# A nanobody against an HTH arsR-type domain-containing protein

The target is an HTH arsR-type domain-containing protein from Planctomycetota.

Target sequence: MNKCSHSYTETIFDMEMLLYKKQAAMAKAIGHPIRIAALEFVAGGEQCVCDIAEAVGTERSNLSKHLSVMVNAGVLASRKDGLKVMYRVKTPCVVRFLDCLKDCLKEQAAEQRKILDAMG

Starting nanobody, numbered sequentially along the chain: QVKLEESGGGLVQAGGSLRLSCAASGSIDRIYYMGWFRQAPGKEREFVADIYLNLDYTYYADSVKGRFTIYRDNYKNTVYLQMNSLKPEDTAVYYCNAKKLGSIGGYWGQGTQVTVSS

Predicted structure:
């Protein structure tokens, strides 16, 4: 019986790797300009696909593909309301995450302006 | 533009309660977020509590969880912070913050002083 196996340190990261995979899947679901814009618009309240497409400035069929990505990842949820399909935020903490990213971009822009002003 | 007006601050003894109000006016369409922050003398501004107005989503700093409650009034575009079991450590200027869809910046009120004496 071989007692000298190669698995003595990998178990620590195996448990956390499943979580990292799930975190990555959720991040990938929102990792597109169209999906971020749609998510921001729906954060103001439940919306139909027509209104989302108009707000984002993209064709309805293209938007539907992007919304499906976010529904499948659990970021949005959909329901039928008569002839319309309505979308709502299912995971509100993702909206908070996007707000944090905006704050980071604002800080980066402020630093770039400071550098440019010093060069002038 | 959005104007935020805080009210309800004042002097209170430890263990007491206060209710802060933040009323939004002006171009208030598409405000999706309102939050409370506070700043004590010589300290950095810190998060207290917030609400995502259309998402049934509130969040609290650990230091206030169970003592403070944030909620909105649907008719007045007003968000409240009910502060119970107040401690001297809660002494600060409390600021209201709002965020609007499609805007990079947020909006801040002028602040309201809360002083908790022992």
């Amino acid at each position: 019986m071989n007692k000298c196996s190669h698995s003595y340190t990998e178990t620590i990261f195996d448990m956390e790797m499943l979580l990292y995979k799930k975190q990555a899947a959720m991040a990938k679901a929102i990792g597109h300009p169209i999906r971020i814009a749609a998510l921001e618009f729906v954060a103001g309240g439940e919306q139909c696909v027509c209104d989302i497409a108009e707000a984002v400035g993209t064709e309805r069929s293209n938007l539907s593909k992007h919304l499906s990505v976010m529904v499948n990842a659990g970021v949005l949820a959909s329901r039928k309301d008569g002839l319309k399909v309505m979308y709502r935020v299912k995971t509100p903490c993702v909206v908070r995450f996007l707000d944090c990213l905006k704050d980071c971009l604002k800080e980066q822009a402020a630093e770039q302006r400071k550098i440019l002003d010093a060069m002038g | 533009q959005v104007k935020l007006e805080e009210s309800g601050g004042g002097l209170v003894q430890a263990g007491g309660s206060l209710r802060l109000s933040c009323a939004a006016s002006g171009s208030i369409d598409r405000i999706y977020y309102m939050g409370w922050f506070r700043q004590a003398p010589g300290k950095e501004r810190e998060f207290v509590a917030d609400i995502y107005l259309n998402l049934d989503y509130t969040y609290y700093a650990d230091s206030v969880k169970g003592r403070f409650t944030i909620y909105r009034d649907n008719y007045k575009n007003t968000v409240y912070l009910q502060m119970n079991s107040l401690k001297p450590e809660d002494t600060a200027v409390y600021y209201c913050n709002a965020k609007k869809l499609g805007s990079i910046g947020g909006y801040w009120g002028q602040g309201t002083q809360v002083t908790v004496s022992s």

Nothing here was measured; every structure and outcome is a computed prediction.

## CDR1

The first step puts leucine in place of the binder's Arg30. Upon this swap, the complex is predicted to form about as readily as before. Arg30 only grazes target Phe41, and leucine finds no lasting partner, so little seems to be at stake. The starting design remains the parent, meaning the best design so far, on which the next swap is made.

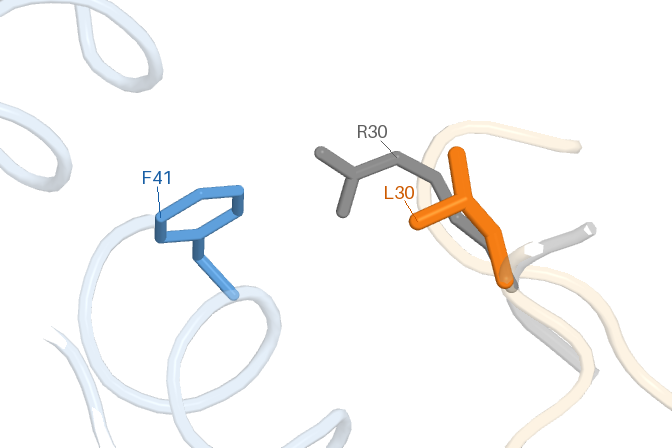
Leucine in place of Arg30 near target Phe41, with the old side chain gray, the new one orange and the target blue. In every panel, a dashed line is a polar contact in that particular model; only those that persist from model to model count as bonds in the text.

Next comes serine in place of the binder's Tyr32. Honestly, this mutant looks like a step backward in the prediction. The tyrosine rests against target Asp99 and hydrogen-bonds to it, while serine, presumably too short, keeps no hold on the target. Binder Tyr57 also loses its hydrogen bond to target Arg96, and extra packing by binder Tyr52 and Leu101 does not compensate. Tyr32 stays.

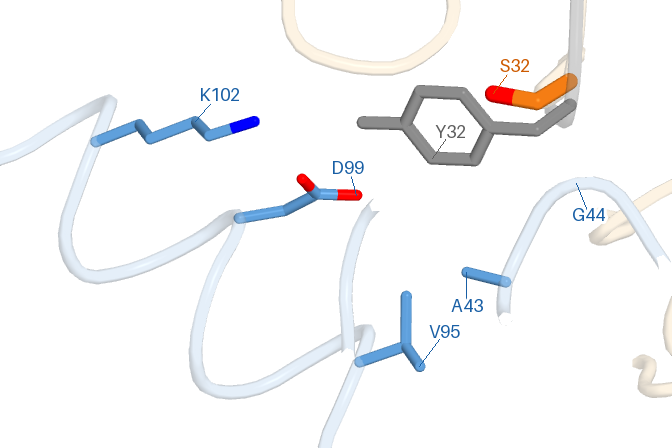
Serine in place of Tyr32, with target Ala43, Gly44, Val95, Asp99 and Lys102.

## CDR2 and parts of CDR3

With glycine in place of Asn54 in CDR2, predicted binding falls behind the parent's. The asparagine lies against target Gly44 and Gly45, where a helix gives way to a loop. Glycine merely skims these and target Ala43, and the hydrogen bond from binder Tyr57 to target Arg96 disappears again. The target's glycines offer no side chains, so the binder probably has to supply the bulk. Asn54 is retained.

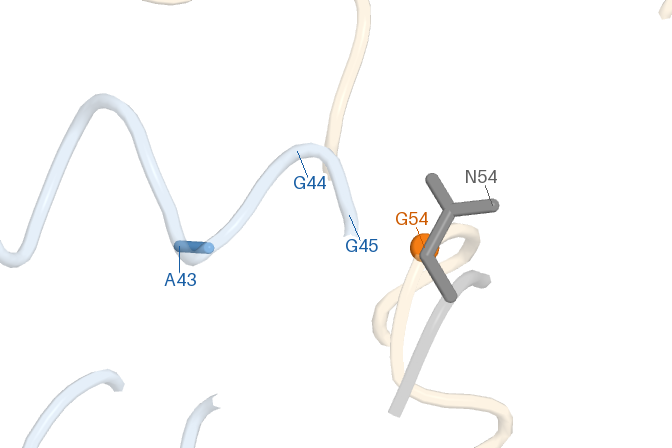
Glycine in place of Asn54, beside target Ala43, Gly44 and Gly45.

The next variant combines lysine in place of Tyr57 and phenylalanine in place of Tyr59, both in CDR2, with arginine in place of Lys99 in CDR3. Its predicted affinity is far lower than the parent's. In the parent, Tyr57 covers target Pro92, Cys93 and Arg96 and hydrogen-bonds to that arginine, Tyr59 leans on the same arginine, and Lys99 brushes target Asp99 and Asp103. The variant cannot be placed reliably on the target and is dropped. A lysine facing an arginine is a plausible culprit, but this step does not separate the swaps.

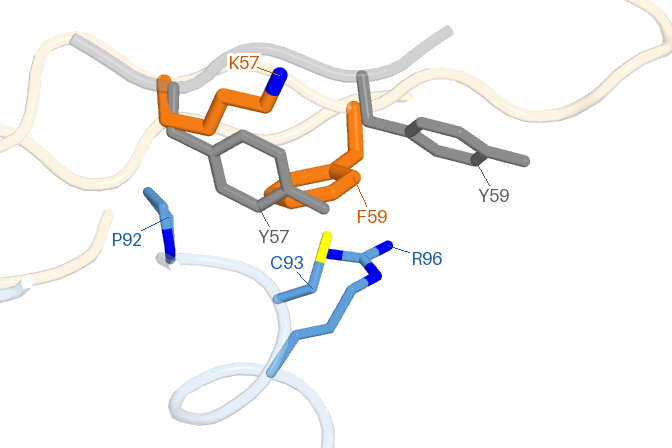
Lysine in place of Tyr57 and phenylalanine in place of Tyr59, with target Pro92, Cys93 and Arg96.

Now it is proline in place of the binder's Tyr52 that is assessed, and modelled binding is far weaker than the parent's. This CDR2 tyrosine sits against target Val95 and Arg96 and hydrogen-bonds to target Asp99. With proline, no convincing arrangement of the complex emerges. Proline lacks both the aromatic ring and the hydroxyl, and it may also distort the backbone. The parent keeps Tyr52.

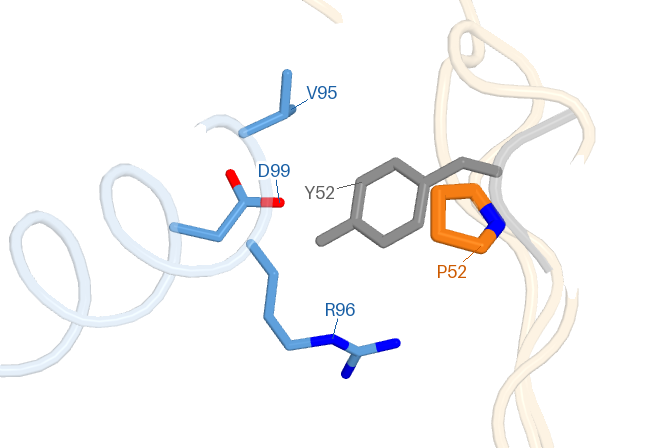
Proline in place of Tyr52, laid onto the parent's pose, with target Val95, Arg96 and Asp99.

Upon putting leucine in place of Ile104 in CDR3, the complex is expected to form about as readily as the parent's. The isoleucine has no persistent contact, whereas the leucine makes a backbone hydrogen bond with target Lys106. That bond brings no evident advantage, and the swap is not kept.

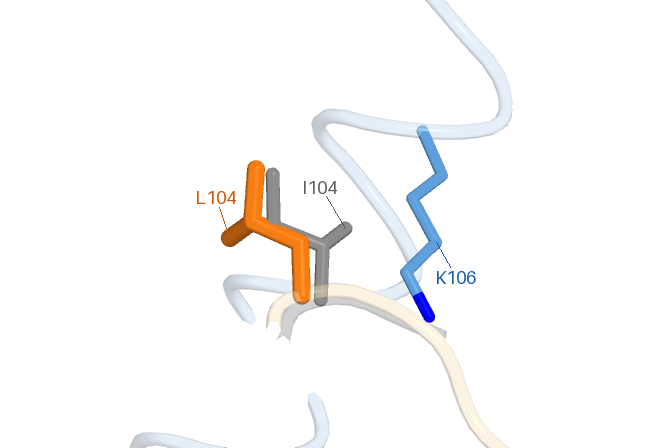
Leucine in place of Ile104, near target Lys106.

The following step puts phenylalanine in place of both Asp50 and Tyr59 in CDR2, and aspartate in place of Ser103 in CDR3. Frankly, the modelled mutant looks like a large setback. In the parent, Asp50 forms a salt bridge with target Arg96, Tyr59 lies against that arginine, and Ser103 just reaches target Lys102. The variant has no trustworthy bound position and is discarded. Taking away the arginine's counter-charge could well be costly, although the other swaps may share the blame.

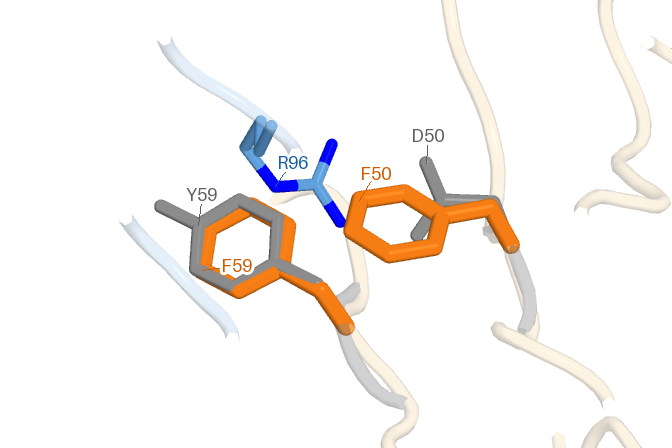
Phenylalanine in place of Asp50 and Tyr59, laid onto the parent's pose, with target Arg96.

In terms of predicted binding, arginine in place of the binder's Tyr57 is a long way behind the parent. The ring that covers target Pro92, Cys93 and Arg96 is gone, along with the hydroxyl, and the nanobody's placement becomes uncertain. Here the position is tested alone. As with the earlier lysine, I suspect that a flexible, positive side chain is a poor substitute for a flat ring beside target Arg96. Tyr57 stays.

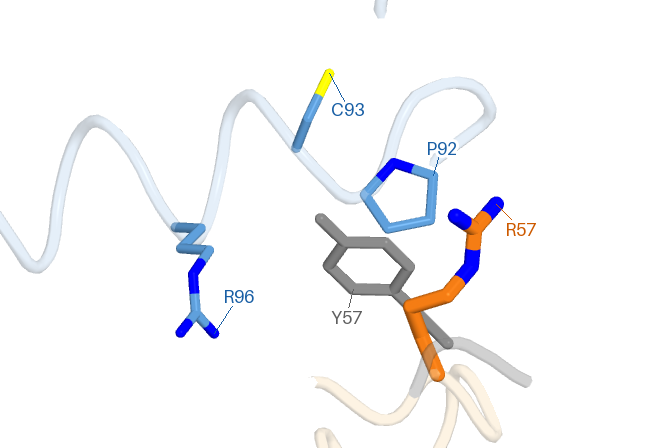
Arginine in place of Tyr57, with target Pro92, Cys93 and Arg96.

## The middle of CDR3

For the variant with phenylalanine in place of the binder's Gly102, computed affinity is higher than the parent's. Glycine hardly meets target Glu40. Phenylalanine settles against target Ala37, Glu40, Phe41 and Ala55 and makes a backbone hydrogen bond with Glu40, while binder Leu101 gains contact with target Gly44. The ring appears to cover a largely nonpolar helical patch that glycine leaves open. This design becomes the parent.

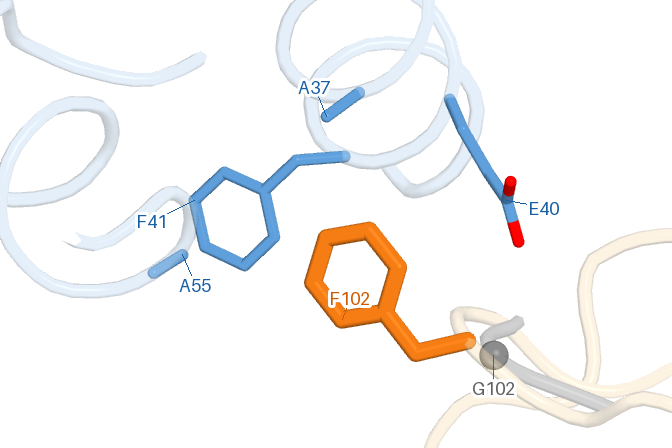
Phenylalanine in place of Gly102, with target Ala37, Glu40, Phe41 and Ala55.

Here it is phenylalanine in place of the binder's Ile104 that is tested, and predicted binding is on par with the new parent's. In this parent, Ile104 lies against target Lys106 and has a backbone hydrogen bond to it. Phenylalanine preserves both and adds packing against target Lys102, but a salt bridge between binder Lys99 and target Asp103 is lost. Gain and loss may cancel, and Ile104 remains.

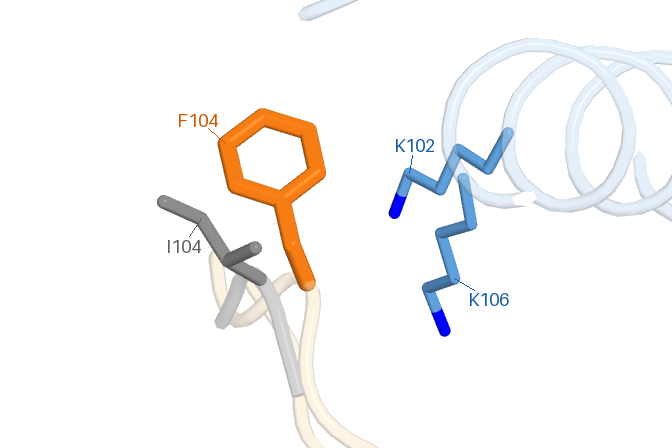
Phenylalanine in place of Ile104, with target Lys102 and Lys106.

## CDR2 around target Val95 and Arg96

Upon putting proline in place of the binder's Tyr52 again, now with Phe102 present, the complex is predicted to form far less readily. The parent's tyrosine still engages target Val95, Arg96 and Asp99, and without it there is again no dependable binding mode. The added CDR3 packing apparently cannot rescue this change to CDR2, so the parent stands.

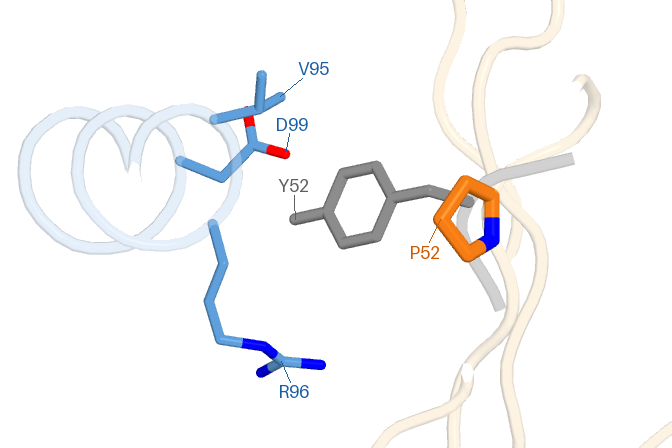
Proline in place of Tyr52, laid onto the pose of the Phe102 parent, with target Val95, Arg96 and Asp99.

Another step combines glutamine in place of Asp50, proline in place of Tyr52 and valine in place of Leu55, all in CDR2. Honestly, the prediction makes this mutant look much worse. Besides removing the tyrosine, it neutralizes the salt-bridge partner of target Arg96 and shortens the leucine that nestles against target Ala43, Val89 and Pro92. It docks in no reliable way and is set aside. Since proline alone is so damaging, we learn little about the other two swaps.

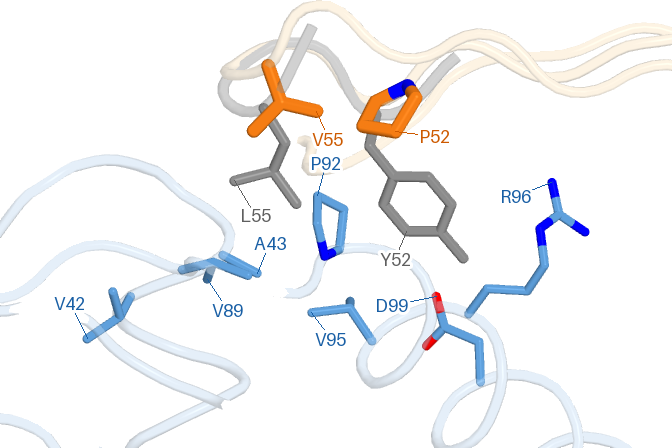
Valine in place of Leu55 and proline in place of Tyr52, laid onto the parent's pose, with target Val42, Ala43, Val89, Pro92, Val95, Arg96 and Asp99.

## The flanks of CDR3, with CDR1

As far as modelled binding goes, asparagine in place of the binder's Ser103 is neither a gain nor a loss. Both small polar side chains make only glancing contact with target Glu40 and Lys102, which probably explains the indifference. Ser103 is kept.

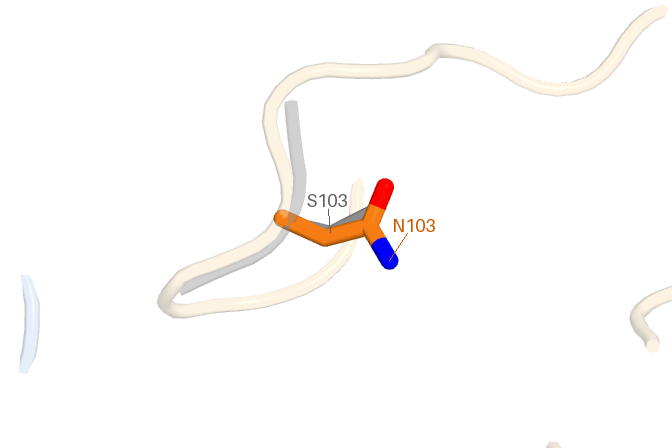
Asparagine in place of Ser103, with no target residue near enough to be drawn.

The next variant has glycine in place of Arg30 in CDR1, and aspartate in place of both Gly105 and Gly106 in CDR3. Its predicted affinity is higher than the parent's. Position 30 has no regular contact before or after, and position 105 only skirts target Lys106 either way. Binder Asp106, however, turns a faint contact with that lysine into a salt bridge, despite lying near the like charge of target Asp103. Binder Lys99 also comes to rest against target Asp99. The salt bridge is the most tempting explanation, but no swap is isolated, and all three pass into the new parent.

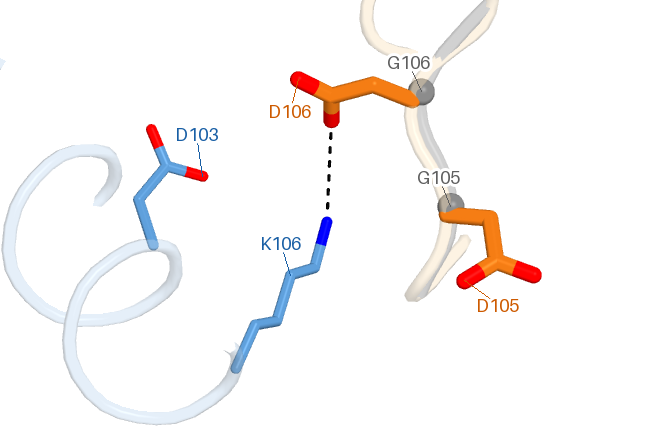
Aspartate in place of Gly105 and Gly106, with target Asp103 and Lys106.

It is phenylalanine in place of the binder's Ile104 that is examined again, and expected binding matches that of the updated parent. The backbone hydrogen bond to target Lys106 persists, and the ring once more reaches target Lys102. Extra hydrophobic surface against a flexible lysine seems to be worth little, and Ile104 stays.

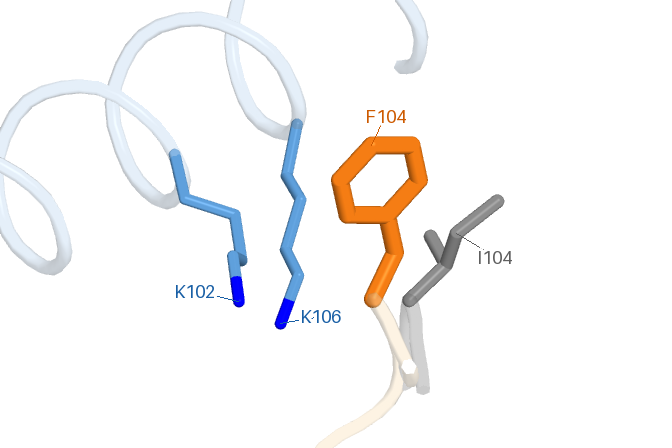
Phenylalanine in place of Ile104 in the updated parent, with target Lys102 and Lys106.

Upon putting isoleucine in place of the binder's Leu101, the complex is predicted to form more readily. Leucine contacts target Glu40, Phe41 and Gly44, and isoleucine keeps only Glu40 and Phe41. Binder Leu55 also stops packing against target Ala43, as does binder Phe102 against target Glu40. These contacts do not explain the gain. A beta-branched side chain might steady the loop, but that is a guess. Ile101 is carried forward.

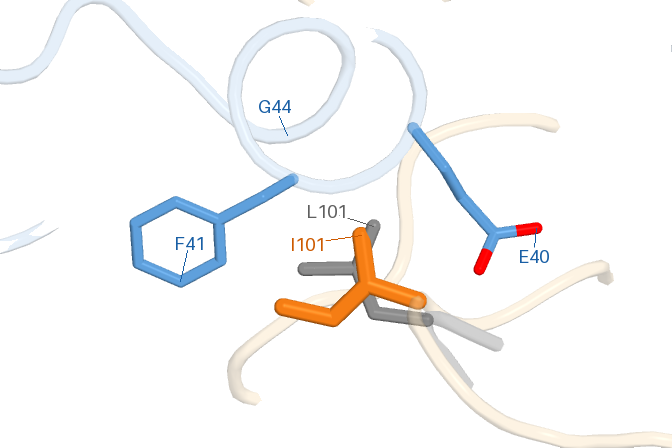
Isoleucine in place of Leu101, with target Glu40, Phe41 and Gly44.

## CDR2 beside target Asp99

Now take phenylalanine in place of the binder's Tyr52. Frankly, this mutant looks like a big step backward in predicted binding. The ring still lies against target Val95 and Arg96, but without the hydroxyl its hydrogen bond to target Asp99 is gone. A new salt bridge from binder Lys99 to that aspartate does not make up for it. This suggests that the hydroxyl matters in itself, and its loss may also be part of proline's cost. Tyr52 is retained.

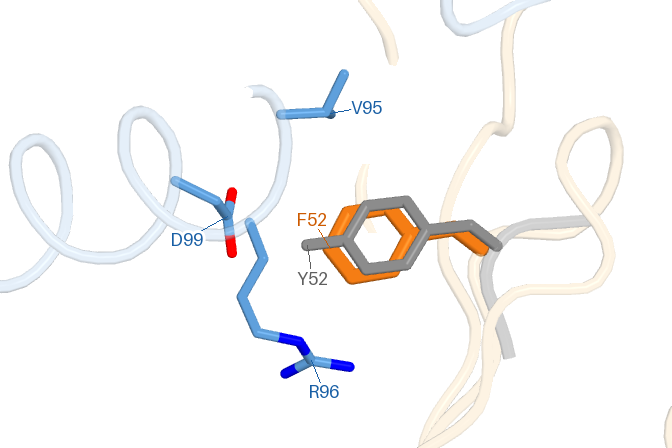
Phenylalanine in place of Tyr52, with target Val95, Arg96 and Asp99.

## The whole interface

The best design differs from the start by Gly30, Ile101, Phe102, Asp105 and Asp106. It is predicted to bind far better than the starting nanobody, and its interface is modelled with confidence.

Final sequence: QVKLEESGGGLVQAGGSLRLSCAASGSIDGIYYMGWFRQAPGKEREFVADIYLNLDYTYYADSVKGRFTIYRDNYKNTVYLQMNSLKPEDTAVYYCNAKKIFSIDDYWGQGTQVTVSS

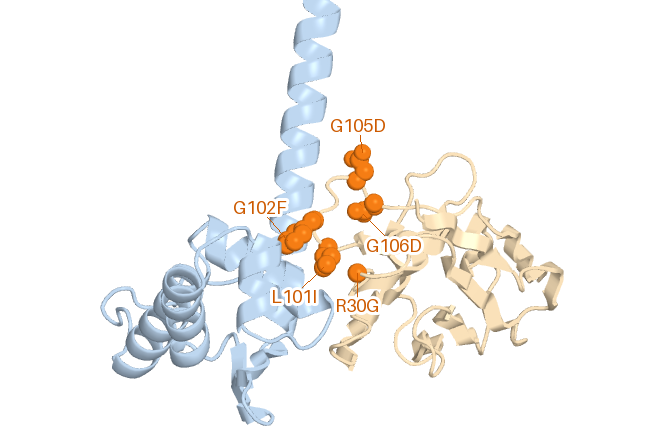
The whole final complex, with the target pale blue, the binder pale orange and the side chains that differ from the start as orange spheres.

The predictions favor a binder that surrounds target Arg96 and Asp99 with tyrosines and a well-placed acid. Binder Tyr32 and Tyr52 hydrogen-bond to the aspartate, while Tyr52, Tyr57 and Tyr59 enclose the arginine and Asp50 pairs with its charge. Single swaps support Tyr32, Tyr52 and Tyr57, as well as Asn54 against target Gly44 and Gly45. The case for binder Asp50, Tyr59 and the nonpolar Leu55 is less direct, since they change only alongside other residues.

In CDR3, the predictions favor an aromatic ring at position 102 against target Ala37, Phe41 and Ala55, isoleucine over leucine at 101, and probably an acid at 106 facing target Lys106. Binder positions 30, 103 and 104 appear tolerant of the swaps tried. The changes to avoid, on these predictions, are proline or loss of the hydroxyl at 52, a positive side chain at 57, and cutting back Tyr32 or Asn54.